The target is the inhibitor I9 domain-containing protein from Rhizoctonia solani.

Target sequence, possibly a single domain: MTVTAKRYIFTFKDGTKEDSDAAKKAREFIKSQGGKIVHDYGETGFSAEVPINQVNITSCFASNDLADAVEAVEEDGVVTTQ

Starting minibinder: SLHLNYDLNNLSPDEAYRAVDEMRAMANRLTPSKAEELLALIREYLHAVAGMEDEEVAEEAQQRLMPVYKSVLNFRAAQ

Folding the sequences together gives this model.
Amino acid sequence: MTVTAKRYIFTFKDGTKEDSDAAKKAREFIKSQGGKIVHDYGETGFSAEVPINQVNITSCFASNDLADAVEAVEEDGVVTTQ
Amino acid sequence: SLHLNYDLNNLSPDEAYRAVDEMRAMANRLTPSKAEELLALIREYLHAVAGMEDEEVAEEAQQRLMPVYKSVLNFRAAQ
């Protein structure tokens, strides 16, 4: 078993609209890092899988692309190969 | 230890909503150690309901639960 990605839950700041520019920027940032949106929680957040060879998401969530919409990020699991 | 008395892989709509209400009640009685347990339970629940056949119930349950999840995150951050 080899870990290839980590799964995260991202929570949006209160009042963030699902289709806002800030929420779109957050999702696009994750995709730019090679991530894949796994579940959409609407205006409250989303979950995503991000390859482990990319930037450390928990230490980078304060970046401008996430900071406008995201108030917290938590690891929720890992993705492995067989 | 904190746990739910439901089969998370086979929730009825009523059970899905009751589980959220139960986790909300747990959030009203937190200690620092229980906060970590509740966060883990909430994450397990969110993962499980994403697989429910009734997508509308799953989405509603997730939307109801996320404010609870945020409140527990805030409690933990204040410790």
């Amino acid at each position: 078993m080899t870990v290839t990605a980590k799964r995260y839950i991202f929570t949006f700041k209160d009042g963030t609209k699902e289709d806002s520019d800030a929420a779109k920027k957050a999702r696009e940032f994750i995709k730019s890092q090679g991530g894949k949106i796994v579940h959409d929680y609407g205006e409250t957040g989303f979950s995503a899988e991000v390859p482990i060879n990319q930037v450390n998401i928990t230490s980078c969530f304060a970046s401008n692309d996430l900071a406008d919409a995201v108030e917290a990020v938590e690891e929720d699991g890992v993705v492995t190969t067989q | 230890s904190l746990h739910l008395n439901y089969d998370l892989n086979n929730l009825s709509p009523d059970e899905a909503y009751r589980a959220v209400d139960e986790m909300r009640a747990m959030a009203n009685r937190l200690t620092p150690s229980k906060a970590e347990e509740l966060l883990a339970l909430i994450r397990e629940y969110l993962h499980a309901v994403a697989g429910m056949e009734d997508e509308e119930v799953a989405e509603e349950a997730q939307q109801r639960l996320m404010p609870v999840y945020k409140s527990v995150l805030n409690f933990r951050a204040a410790q």

All structures and outcomes here are computed predictions, untested by experiment.

What is the expected binding outcome of L73Y, in helix 3 of the starting binder?

Result: Binding is predicted to diminish. Binder L73 rests against target E74, whereas the tyrosine variant cannot be placed on the target with confidence. The aromatic ring may be too bulky for this spot. The starting design remains the incumbent, the best design so far.

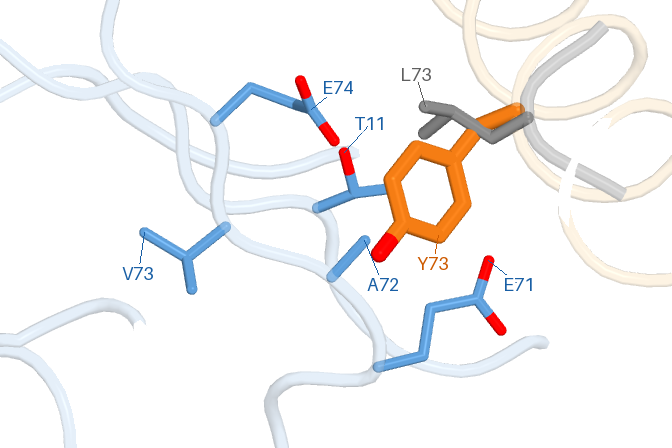
L73Y near target T11, E71, A72, V73 and E74, with the old side chain gray, the new one orange and target residues blue. Only one of the repeated predictions is pictured each time, with dashes for its possible hydrogen bonds; a bond that most other predictions lack is treated as absent in the text.

Rank R76G, in helix 3, against the incumbent: which binds the target more strongly?

Result: The incumbent is predicted to bind more strongly. Its R76 forms a salt bridge with target E74, and the variant has no reliable binding mode. Glycine removes the positive charge and also tends to loosen helices, so either effect could contribute.

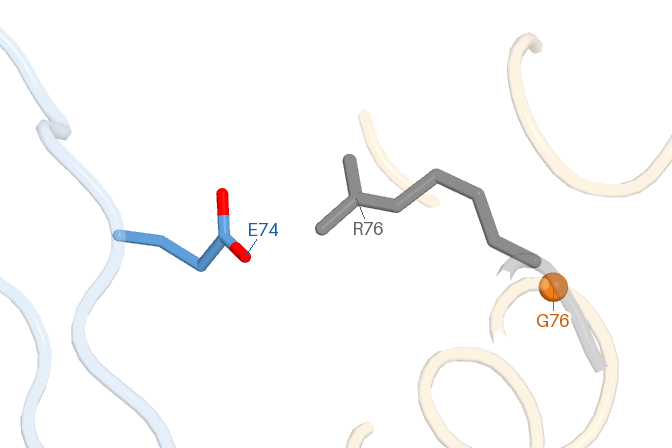
R76G beside target E74.

Does the T31M variant, altered in a binder loop, lose affinity for the target?

Result: No, predicted affinity is about the same. Neither threonine nor methionine keeps a steady contact with the target, so the added hydrophobic surface presumably has nothing to rest on. The mutation is not kept.

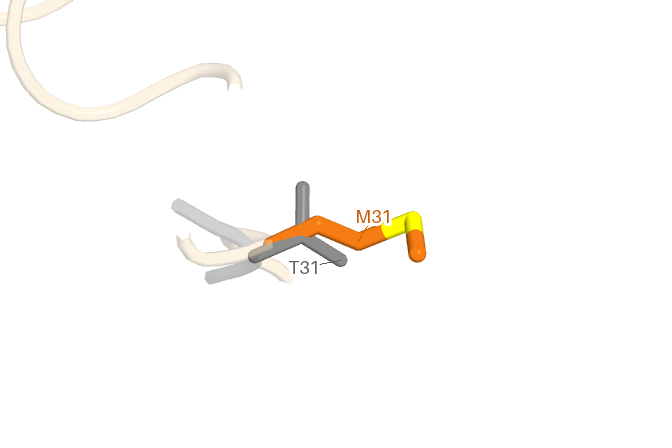
T31M, with no target residue near enough to draw.

What is the expected binding outcome of Q62M, in helix 3?

Result: Modelled binding is essentially unchanged. Methionine lies against target Y41 as glutamine does, which suggests that the ring accepts a side chain of this size with or without an amide. Binder P67 also gains a contact with target T44, to no evident benefit, and the incumbent stays.

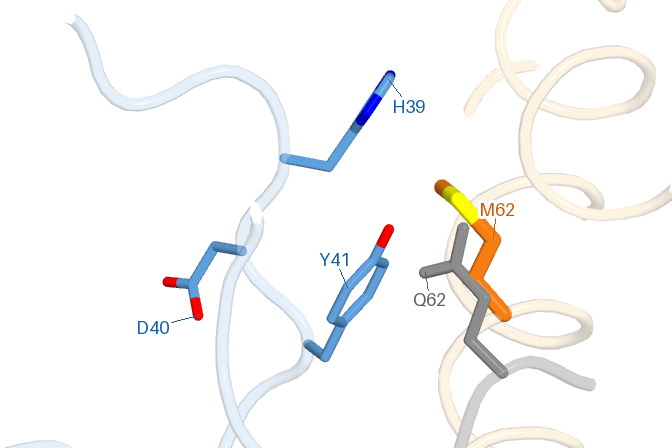
Q62M alongside target H39, D40 and Y41.

Which binds more strongly, the incumbent or a variant with A35V in helix 2?

Result: Neither; they look equivalent in the prediction. Position 35 makes no lasting contact with the target as alanine or as valine, which probably explains why the extra bulk matters little. Alanine is retained.

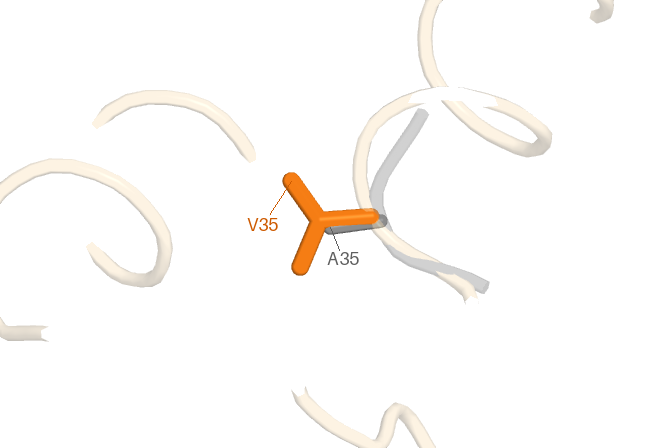
A35V, with no target residue within drawing range.

Does A50I, in helix 2, cost the binder affinity?

Result: Yes, predicted affinity falls, and the mutation is dropped. The methyl group of binder A50 sits against target H39, but with isoleucine the bound arrangement becomes uncertain. A larger, branched side chain may keep the helix from approaching as closely.

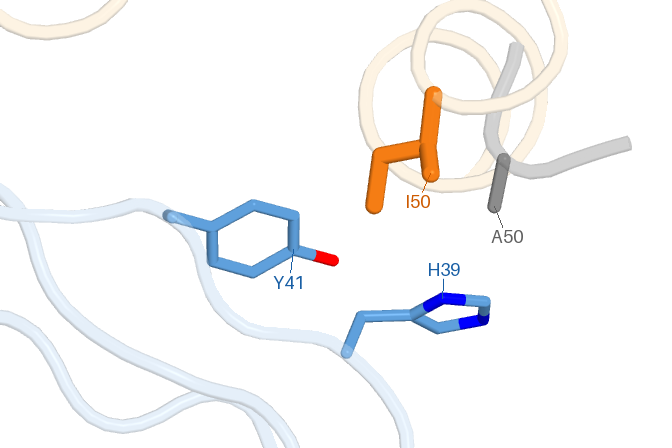
A50I near target H39 and Y41.

What is Y69M, in helix 3, expected to do to binding?

Result: Weaker binding is expected, so tyrosine stays. Binder Y69 covers target I9 and T11, while the methionine variant yields no trustworthy complex. A flexible chain is probably a poor substitute for a broad, rigid ring on this patch of target strand.

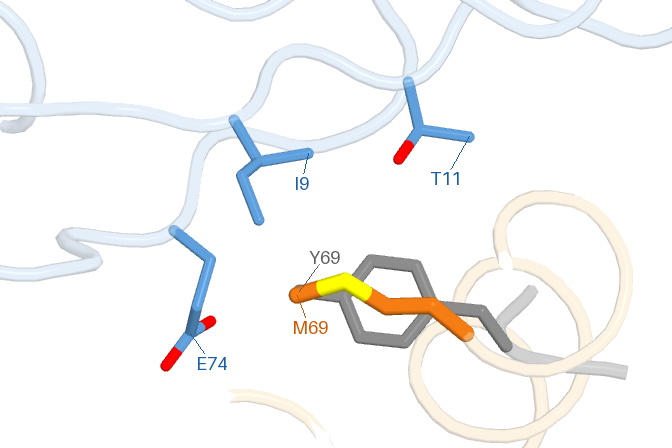
Y69M with target I9, T11 and E74.

Rank L73V, in helix 3, against the incumbent: which binds more strongly?

Result: Neither; their computed binding is comparable, and leucine is retained. Valine preserves the contact that leucine makes with target E74. Set beside L73Y, this suggests that the position tolerates a smaller aliphatic side chain more readily than a large aromatic one.

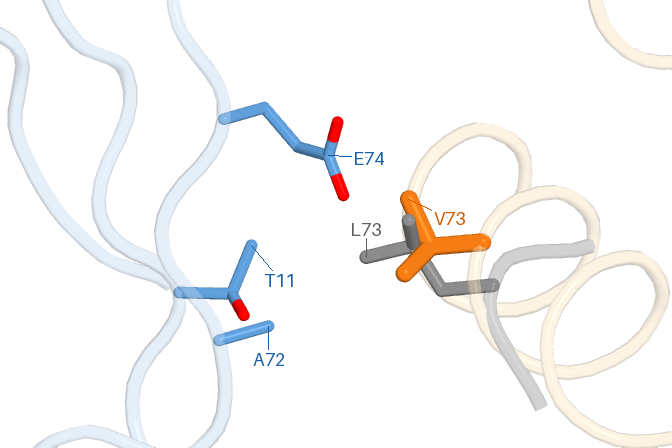
L73V near target T11, A72 and E74.

Does the L46P variant, altered in helix 2, lose affinity?

Result: Yes, a loss is predicted, and the incumbent stands. Binder L46 only grazes target I9 and Y41, yet the proline variant has no dependable placement. Proline lacks the backbone NH needed for helical hydrogen bonding, so it may distort the stretch that presents binder R43, H47 and A50 to the target.

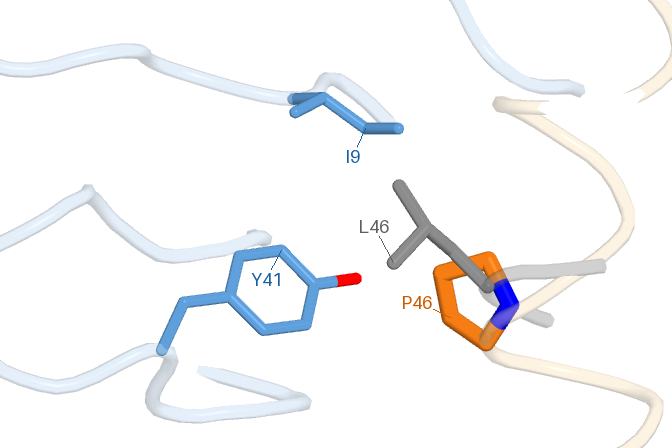
L46P laid onto the earlier design's pose, with target I9 and Y41.

What is the expected binding outcome of N74R, in helix 3?

Result: Predicted binding improves greatly. Binder N74 has no steady partner on the target, whereas arginine forms salt bridges with target D14, in a loop, and E71, in a strand. Its length and positive charge appear to recruit acidic groups that the short, neutral asparagine cannot engage. This variant becomes the incumbent.

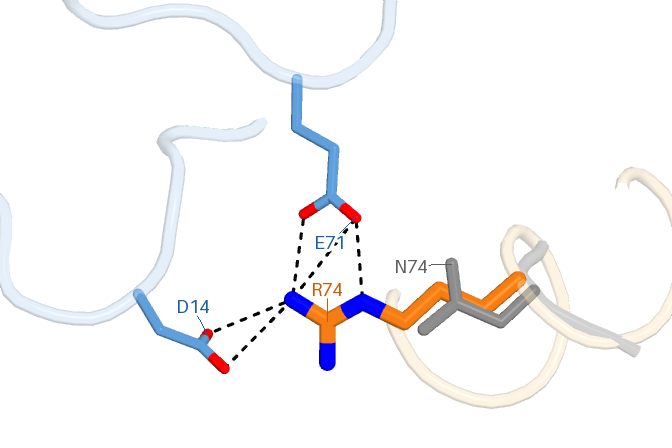
N74R with target D14 and E71.

Add Q63R, in helix 3, and rank it against the N74R incumbent: which binds more strongly?

Result: The variant appears stronger in the model. Neither glutamine nor arginine holds a steady target contact here, although binder R43 gains a salt bridge with target D76 and binder Y69 recovers its packing against target I9. Extra positive charge may suit this acidic surface, but no direct contact at position 63 explains the gain. N74R/Q63R is carried forward.

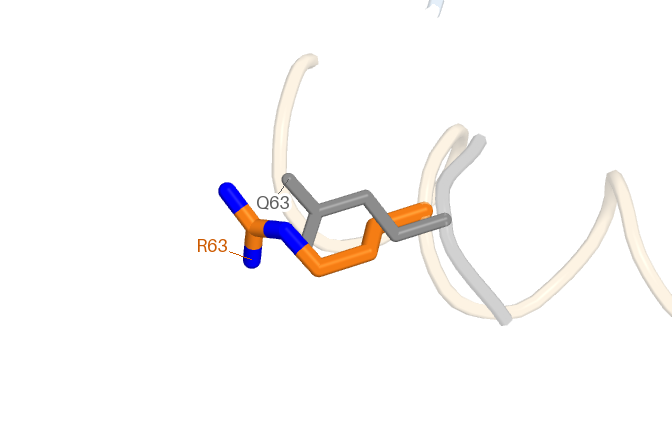
Q63R, with no target residue close enough to show.

Does L73M, in helix 3, lower affinity for the target?

Result: Yes, predicted affinity drops sharply, and leucine stays. Methionine keeps the contact with target E74 and adds one with target A72, so the contacts alone do not explain the loss. Together with the tyrosine and valine variants, it suggests that a compact, branched side chain fits better than a longer one.

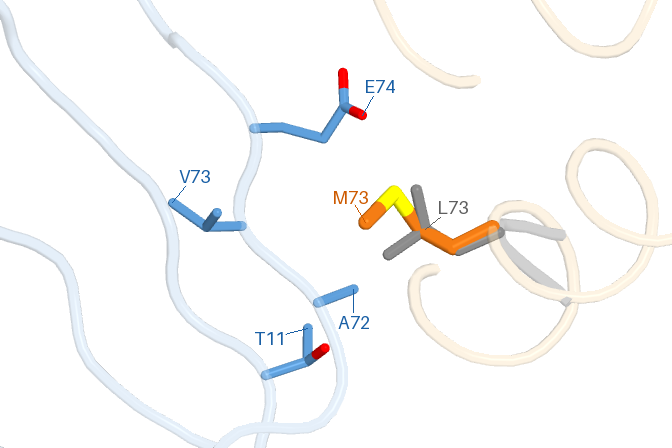
L73M beside target T11, A72, V73 and E74.

What is the expected binding outcome of L46I, in helix 2?

Result: Binding is predicted to weaken, and the mutation is set aside. Both isomers only brush target I9 and Y41, but contacts shift elsewhere. Binder H47 gains a hydrogen bond to the backbone of target D76, binder Q62 gains one to target Y41, and binder P67 meets target T44. Meanwhile, binder R43 loses its packing against target I9 and its salt bridge with target D76. Branching closer to the backbone may nudge the helices into a poorer overall fit.

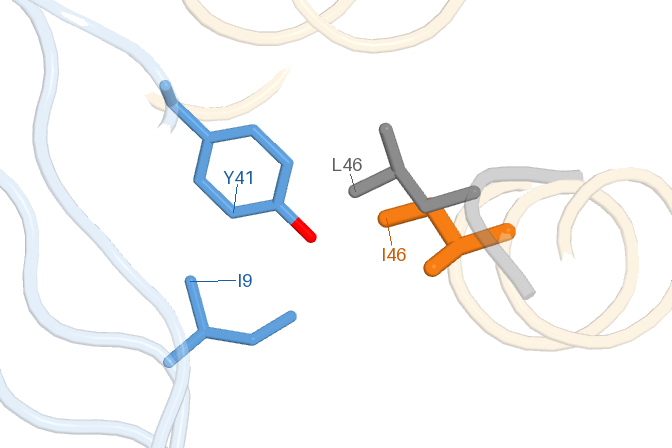
L46I near target I9 and Y41.

Which binds more strongly, a variant with R74G in helix 3 or the incumbent?

Result: The incumbent, by a wide predicted margin. Glycine gives up the salt bridges with target D14 and E71, and the bridge from binder R43 to target D76 also disappears. This supports the inference from N74R that the arginine's charge pairing matters, though glycine may also destabilize the helix.

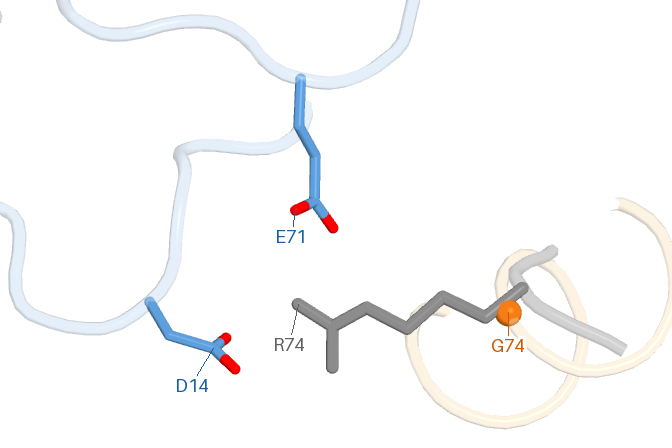
R74G with target D14 and E71.

Does the R76M variant, altered in helix 3, lose affinity?

Result: Yes, the computed loss is large, so arginine stays. The salt bridge with target E74 vanishes, and methionine finds no steady contact in its place. Because methionine suits helices well, the missing charge is the simplest explanation for both this outcome and that of R76G.

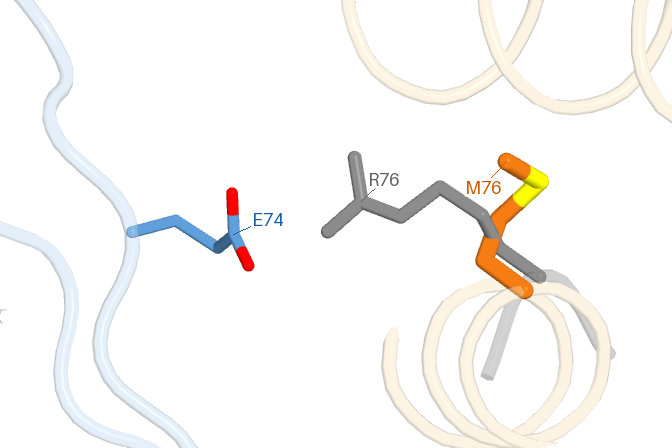
R76M beside target E74.

What is the expected binding outcome of P67K, in helix 3?

Result: Binding is predicted to improve, and the mutation is kept. The incumbent's P67 has no steady target contact, while lysine lies against target T44. Binder R63 now forms a salt bridge with target E43, and binder M66 extends its packing to target I9 and T11, although binder R43 loses its bridge with target D76. Removing proline may regularize the helix, and lysine adds positive charge near an acidic surface; this variant cannot separate the two effects.

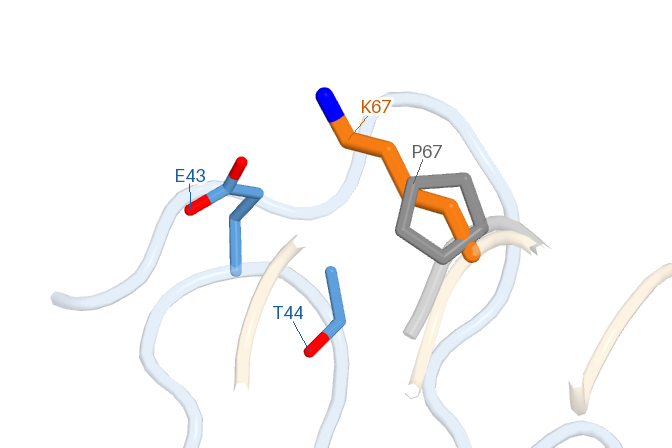
P67K near target E43 and T44.

The best design overall is Q63R/P67K/N74R, which has a confidently modelled interface and is predicted to bind far better than the starting design.

Final sequence: SLHLNYDLNNLSPDEAYRAVDEMRAMANRLTPSKAEELLALIREYLHAVAGMEDEEVAEEAQRRLMKVYKSVLRFRAAQ

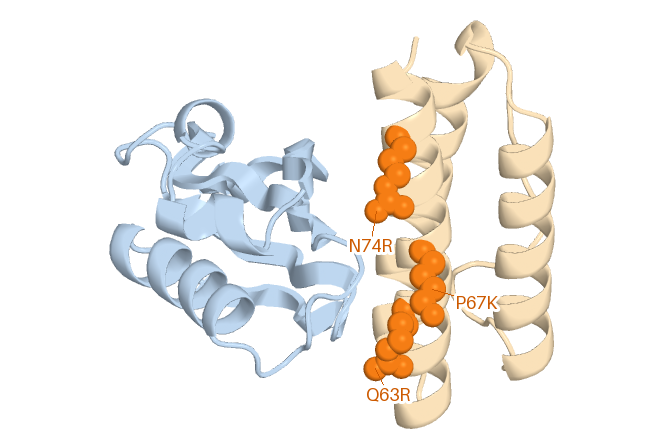
The whole final complex, with the target pale blue, the binder pale orange and the side chains of Q63R/P67K/N74R as orange spheres.

Against this target, the predictions favor long, positively charged side chains along binder helix 3. Binder R74 pairs with target D14 and E71, and binder R76 with target E74; replacing either can be very costly. Binder R63 pairs with target E43, while binder K70, never varied, pairs with target D14 and hydrogen bonds to the backbone of target F12.

They also favor close packing over the target's strands. Binder M66 supplies a flexible hydrophobic chain across target I9, T11, Y41 and T44, and binder Y69 an aromatic ring against target I9 and E74. Binder L46 and Q62 meet target Y41, with methionine tolerated at 62, and binder K67 meets target T44. From helix 2, binder R43 contacts target I9 and D76, and binder H47 contacts target R7 and D76. Small alanine suits binder position 50, opposite target H39, and leucine or valine suits position 73, opposite target E74.

The binder changes they disfavor are tyrosine or methionine at 73, isoleucine at 46 or 50, methionine at 69, and loss of the arginine at 74 or 76. Proline fares worse than leucine at 46 and worse than lysine at 67, which argues for keeping both interface helices regular.